# Substitutions at the interface of a minibinder and a HicB family antitoxin

A tyrosine on a β-strand lies at the heart of this site, with nonpolar side chains nearby and charged ones farther out. The target is a HicB family antitoxin of a type II toxin-antitoxin system, from candidate phyla bacteria, and the binder is a 94-residue helical minibinder. All structures and binding changes here are computed predictions, not measurements.

Target sequence: MTLRTQQFIEKMLGQAEYKLDDSIGEWIGWVDGFPGVYAQGEDVETVRQQLAEVLEEYLFLSFQKKQEVPGFELKILHHAEAN

Starting binder: GEEEEKKLSKEAKEILKEILKNSKSPKAADLILNAMKELPKDDQKALAKVLEKKLPYFKGLLELFLRDPEAMDSPIFQRNFLRQAKKAIKKHSQ

Predicted structure:
Amino acid sequence: MTLRTQQFIEKMLGQAEYKLDDSIGEWIGWVDGFPGVYAQGEDVETVRQQLAEVLEEYLFLSFQKKQEVPGFELKILHHAEAN
Amino acid sequence: GEEEEKKLSKEAKEILKEILKNSKSPKAADLILNAMKELPKDDQKALAKVLEKKLPYFKGLLELFLRDPEAMDSPIFQRNFLRQAKKAIKKHSQ
Repeated sequence: MTLRTQQFIEKMLGQAEYKLDDSIGEWIGWVDGFPGVYAQGEDVETVRQQLAEVLEEYLFLSFQKKQEVPGFELKILHHAEAN
Repeated sequence: GEEEEKKLSKEAKEILKEILKNSKSPKAADLILNAMKELPKDDQKALAKVLEKKLPYFKGLLELFLRDPEAMDSPIFQRNFLRQAKKAIKKHSQ
């Protein structure tokens, strides 16, 4: 995993939100703006680690399909954008 | 609850029965995912609310789906949903 990819994941994990579901005694975590980046587990640290793995997979699959990732710039997309 | 269950179409009621029949099997995760992808949106919402109450270990995942139903169009969401759901079933079926 590249340094740039690792830095992006750490930035997104800093924006993760967590909620304790008392009915099942488990924590739920997610990252807004990233559909499908969520995890459930016994404590916040476990959930955070799972979110990191999901984000890593999200990047891998997005790169494989050449899809844009919110907040992660691809070289191909840089040359095509006016910003 | 029972009011949301009455709103389900015949198709959705049949799927609910199959999910509950398999509620301690990883198959339930696949059945739920397919339902949230394939059913009409009204059925999706009603089924998710029924499942939240009947299968508490899915409640968090279903609440996140209800916040962003279009997430089911993403293959990444689908793959992660299956992973998290199957893990929850395994933990809570012991």

That tyrosine is the target's Y38, initially contacted by binder L61, L64, F77, N80, F81 and Q84. Most of the interface comes from the binder's helices 5 and 7. Each variant is made from, and compared with, the best design so far, and substitutions carry forward only where stated.

## Y57Q+N80R

The predicted call on Y57Q+N80R is sharply reduced binding. Binder N80 hydrogen-bonds to the target backbone at G36 and Y38, while the backbone of binder Y57 bonds to target Q40. The variant cannot be placed reliably on the target. Arginine may be too long to replace the small amide, though its effect is not isolated.

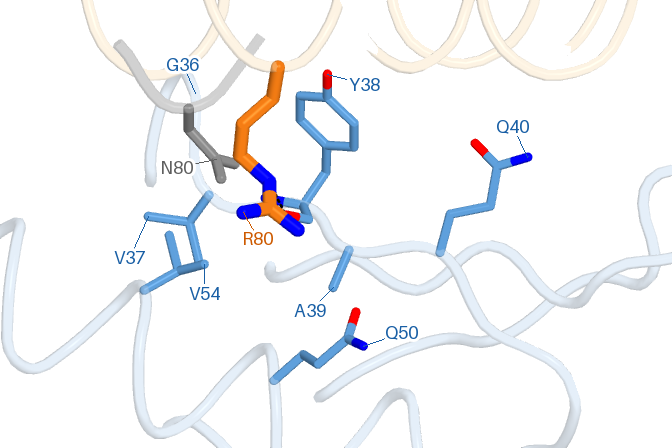
N80R beside target G36, Y38 and V54, with the old side chain gray, the new one orange and target residues blue. In every panel, a dashed line is a polar contact in that particular model; the text follows the consensus of the predictions, so the two can differ.

## P56M+E63W

With P56M+E63W, modelled binding appears unaffected. In helix 5, M56 rests against target S23 and I24, where proline only grazed I24. W63 trades a salt bridge to target K19 for packing against K19, I28 and W30. The added surface may simply offset the lost charge pair.

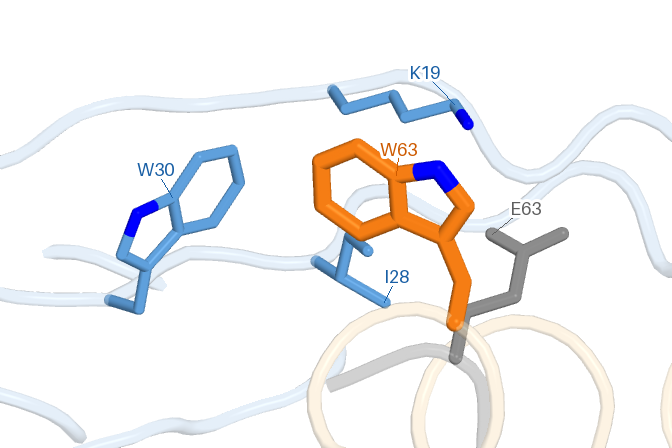
E63W with target K19, I28 and W30.

## L64M

L64M is a probable large improvement in predicted binding, and gives the best design so far. Leucine at this helix 5 position touches target I28, W30 and Y38; methionine keeps only the aromatics. Elsewhere, binder F77 shifts from target Y38 to V37 and Y58, binder K91 gains a salt bridge to target E42, and binder E63 loses its own. The flexible, unbranched methionine plausibly lets the whole interface settle better.

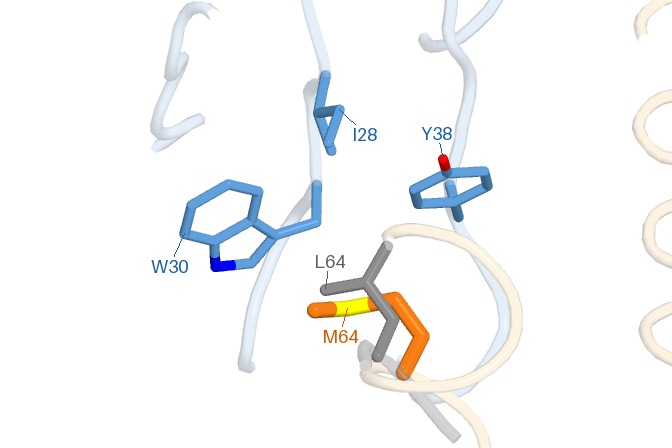
L64M with target I28, W30 and Y38.

## G60V+R67H

For G60V+R67H, the prediction is much weaker binding. Binder G60 lies just within reach of target I28 and Y38, and binder R67 rests on target W30 while pairing with D32. No dependable binding geometry emerges for the variant, so crowding by valine and histidine's shorter reach remain guesses.

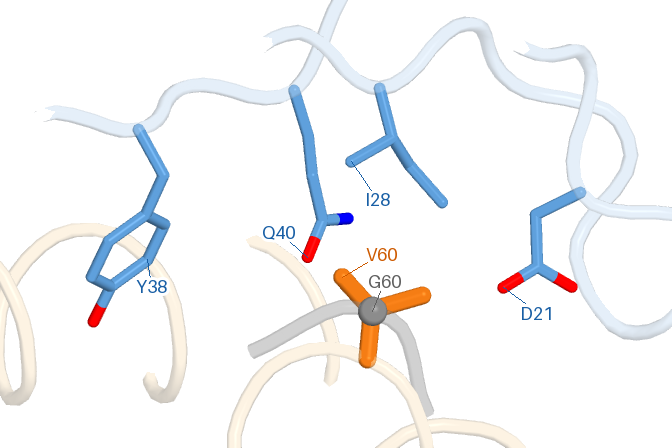
G60V with target D21, I28, Y38 and Q40.

## L61Y+F77V

In the presence of L61Y+F77V, computed binding appears greatly diminished. Binder Y61 still touches target Y38 but loses its backbone hydrogen bond there. In helix 7, F77 spans target P35, G36, V37 and Y58, whereas valine reaches only G36. Losing the ring's coverage of this loop is a likely contributor.

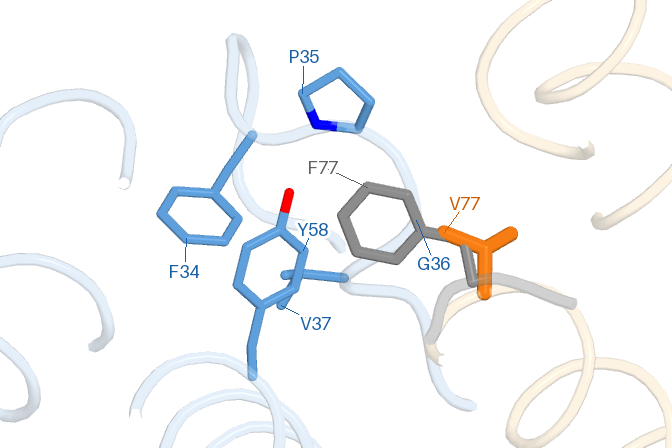
F77V with target P35, G36, V37 and Y58.

## L61I+K91R

L61I+K91R is a predicted improvement, and both substitutions join L64M in the best design so far. Binder I61 leans on target Q40 instead of Y38, and binder M64 now reaches target I28. R91 keeps the salt bridge to target E26 and packs against E42 rather than pairing with it. Binder E63 recovers its bridge to target K19. Either substitution could account for the gain.

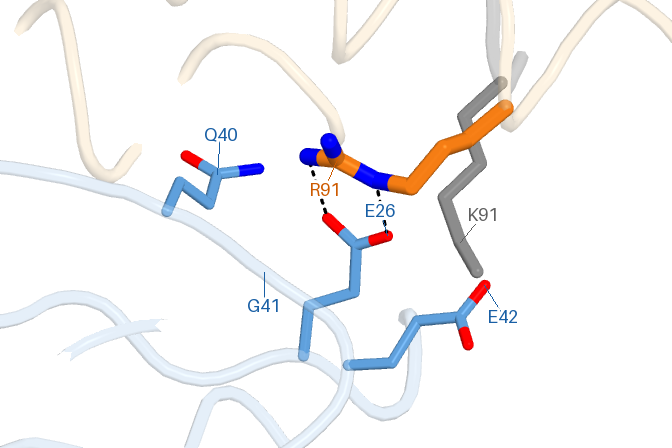
K91R with target E26 and E42.

## M64K+R91Y

The predicted call on M64K+R91Y is a steep loss of binding. Binder K64 lets go of target I28 and brings a charge against W30 and Y38. Binder Y91 touches target E26 but cannot form a salt bridge. Both look mismatched: one charges a nonpolar patch, and the other removes an acid's partner.

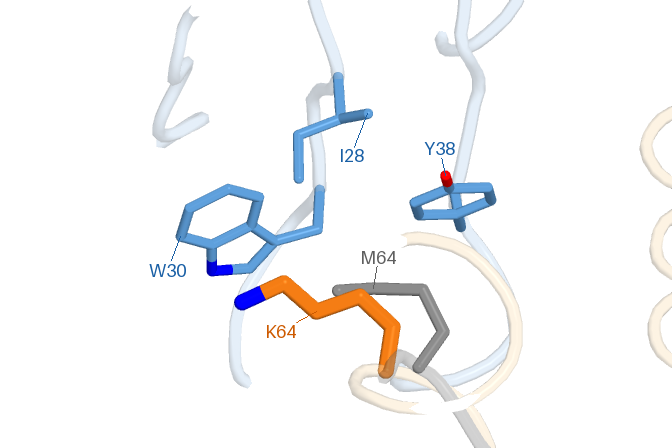
M64K with target I28, W30 and Y38.

## M64A

With M64A, modelled binding appears diminished. Alanine retains target Y38 but falls short of I28 and W30, and binder A71 comes away from target P35. This lone substitution suggests that position 64 needs reach as well as nonpolar character.

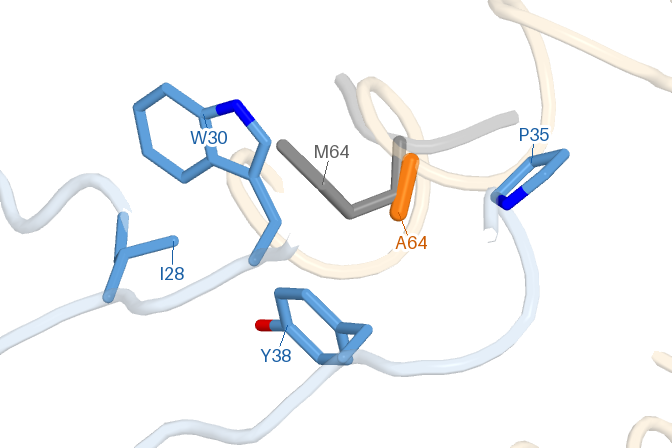
M64A with target I28, W30, P35 and Y38.

## F81M+R83K

F81M+R83K is a probable impairment to predicted binding. In helix 7, M81 keeps the backbone hydrogen bond to target Y38, and K83 keeps the salt bridge to target E57. These preserved contacts do not explain the decline.

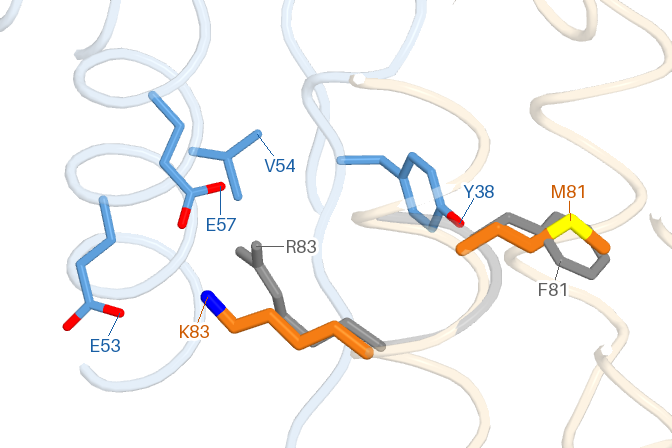
F81M+R83K with target Y38, E53, V54 and E57.

## D68I+R91K

For D68I+R91K, the prediction is far weaker binding. In a binder loop, I68 presses on target P35, which aspartate only brushed. K91 still pairs with target E26 but leaves E42. The cost could come from that lost contact or from making a polar loop position hydrophobic.

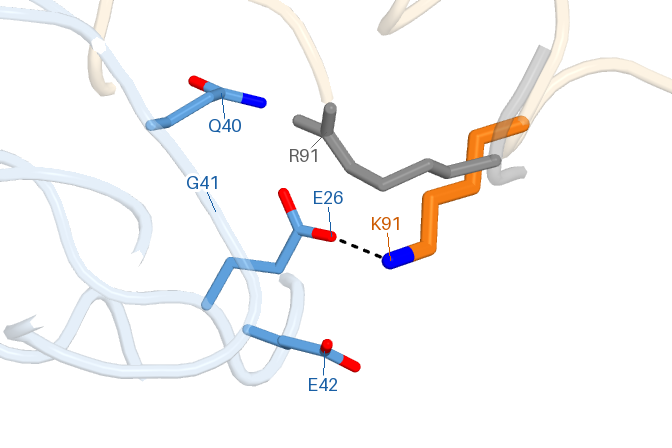
R91K with target E26 and E42.

## G60D

In the presence of G60D, computed binding appears unaffected. Aspartate adds packing against target D21 and I28, but sits near D21's like charge. Binder E63 and R67 also lose their holds on target K19 and W30. There seems to be room for a side chain here, with gains and costs cancelling.

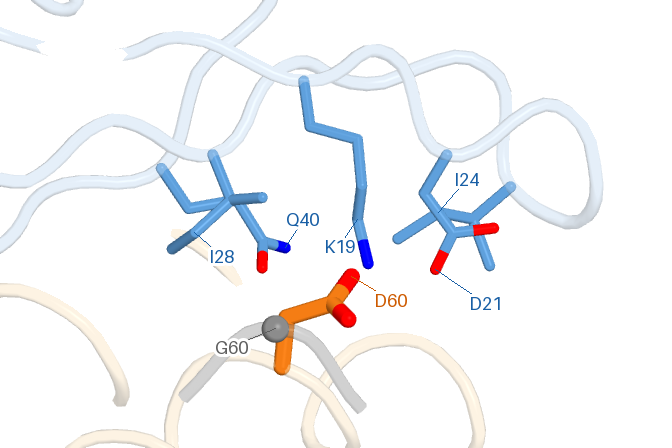
G60D with target K19, D21 and I28.

## Y57E+Q84N

Y57E+Q84N is predicted to be a wash. Binder position 57 bonds to target Q40 through its backbone, which glutamate supplies as tyrosine did. N84 loses glutamine's hydrogen bond to target Q50 but still packs against Y38 and A39 and bonds to the Q40 backbone. The shorter amide apparently suffices.

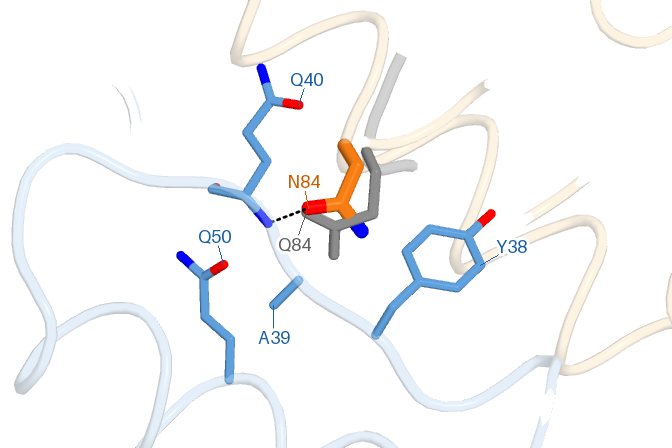
Q84N with target Y38, A39, Q40 and Q50.

## P75E+F77Y

The predicted call on P75E+F77Y is enhanced binding, and the pair enters the best design so far. Binder E75 forms a salt bridge with target K65, which proline scarcely reached. Y77 preserves aromatic packing across target P35, G36 and Y38, though the backbone hydrogen bond to Y38 goes. The new charge pair is an appealing explanation, but it is not tested alone.

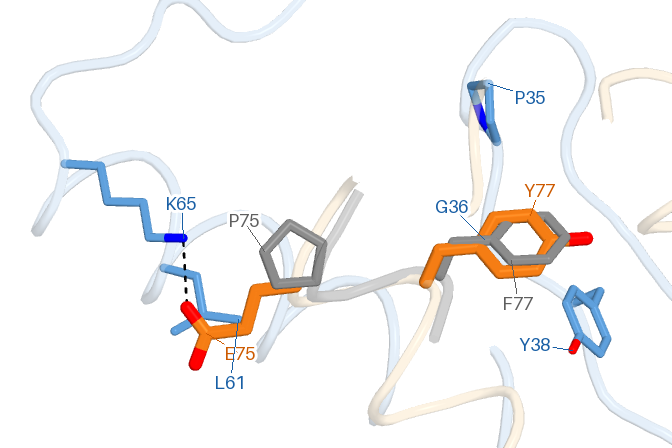
P75E+F77Y with target P35, G36, Y38 and K65.

## I61V+E63D

With I61V+E63D, modelled binding appears diminished. Both helix 5 side chains lose a carbon. V61 still meets target Y38, but D63 gives up the salt bridge to target K19 and finds no lasting partner. Tryptophan also lacked that bridge but added packing, so aspartate may suffer for offering nothing in exchange.

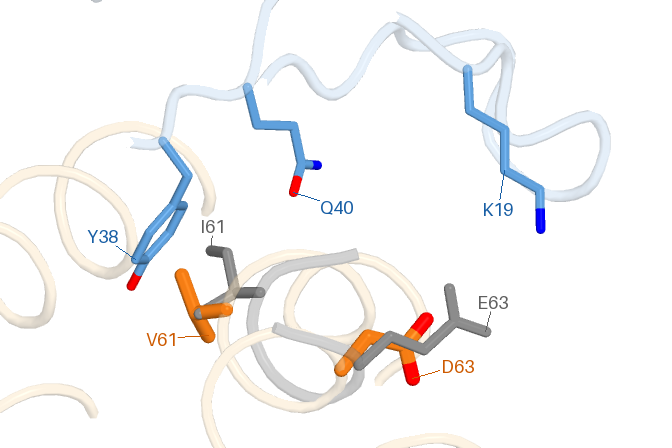
I61V+E63D with target K19, Y38 and Q40.

## Q84E

Q84E is a probable large impairment to predicted binding. Glutamate keeps the contacts with target Y38, A39 and the Q40 backbone but loses the hydrogen bond to Q50. Asparagine lost that bond without evident cost, so the likelier problem is a charge partly shielded from water against the strand.

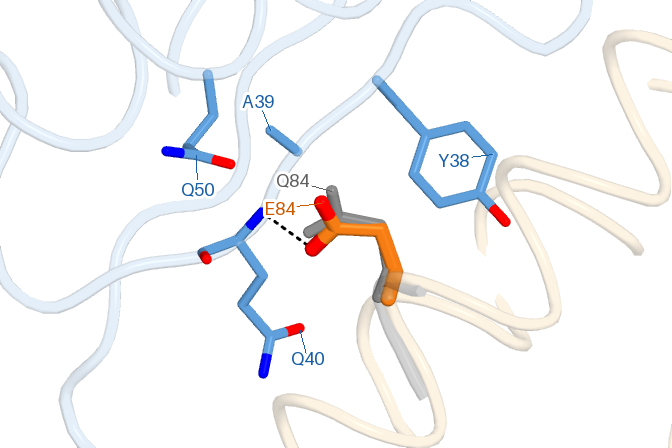
Q84E with target Y38, A39, Q40 and Q50.

## K59L+D68L

For K59L+D68L, the prediction is greatly reduced binding. Binder L59, like lysine, only skirts target D21, while L68 settles against target P35. The contacts offer no clear cause. Both variants with a hydrophobic residue at 68 fare badly, hinting that aspartate supports the binder's loop, although each carries another substitution.

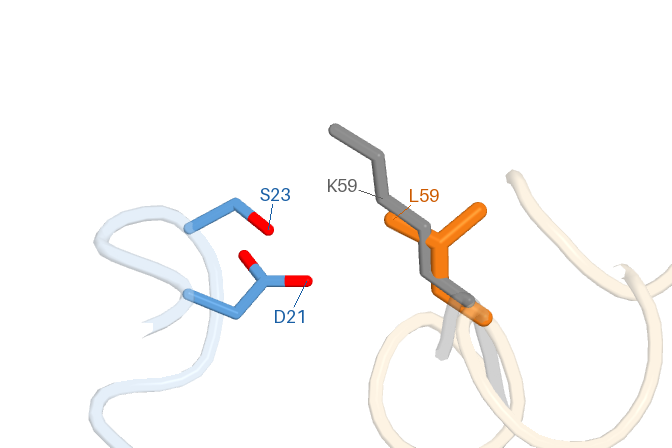
K59L with target D21 and S23.

## R79P+F81L

In the presence of R79P+F81L, computed binding appears severely diminished. Binder P79 loses most of arginine's contact with target L61, and position 81 stays marginal. Helix 5 also loses contacts with target K19, I28 and W30. Proline lacks a backbone NH and may distort helix 7, shifting the wider interface.

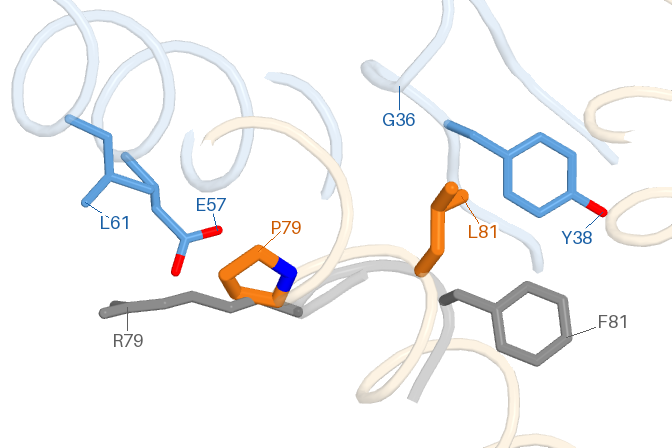
R79P+F81L with target G36, Y38, E57 and L61.

## Q84R

Q84R is predicted to be a major impairment. Arginine still contacts target Y38, A39, Q40 and Q50, but its side chain no longer bonds to the Q40 backbone. Binder Y57, I76 and H92 lose interactions with target Q40, E57 and E26, respectively. Together with Q84E and Q84N, this suggests a spot suited to a neutral amide.

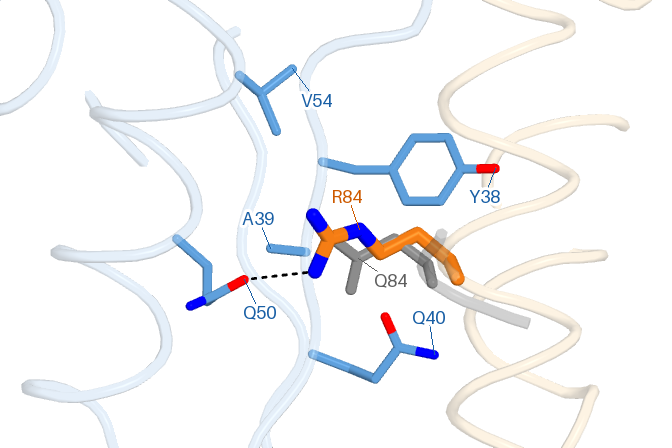
Q84R with target Y38, A39, Q40, Q50 and V54.

## L61I+M64 and their partners in the resulting design

The best design overall is L61I+L64M+P75E+F77Y+K91R. It is predicted to bind far better than the start, with a confidently modelled interface.

Final binder: GEEEEKKLSKEAKEILKEILKNSKSPKAADLILNAMKELPKDDQKALAKVLEKKLPYFKGILEMFLRDPEAMDSEIYQRNFLRQAKKAIKRHSQ

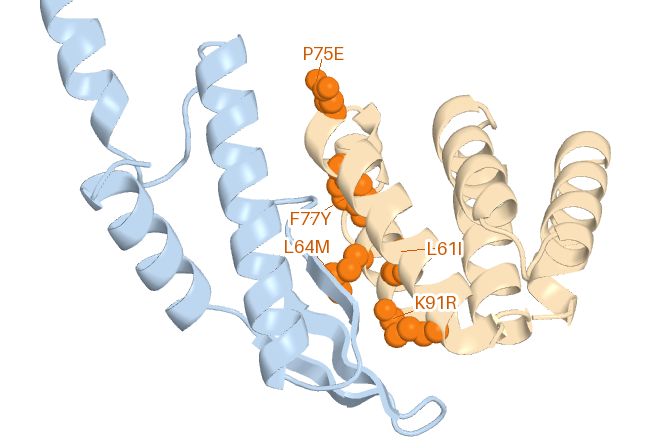
The whole final complex, with the target pale blue, the binder pale orange and the substituted side chains as orange spheres.

## What this target wants from a binder

The predictions favor nonpolar packing around target Y38. Methionine at binder position 64, covering target I28, W30 and Y38, is the only gain traced to a single substitution. An aromatic ring at 77 appears to suit the target's P35 and G36 loop, with isoleucine at 61 flanking Y38. Along the target backbone from G36 to Q40, the models favor neutral amides: asparagine at binder 80, and glutamine or asparagine at 84.

Around this core, the favored design pairs binder E63 with target K19, E75 with target K65, R83 with target E57, and R91 with target E26. Binder position 57 works through its backbone and seems more permissive.

The predictions argue most directly against glutamate or arginine at 84 and alanine or leucine at 64. Less certainly, because they come in pairs, they also disfavor lysine at 64, hydrophobic residues at 68, valine at 77, proline at 79 and arginine at 80.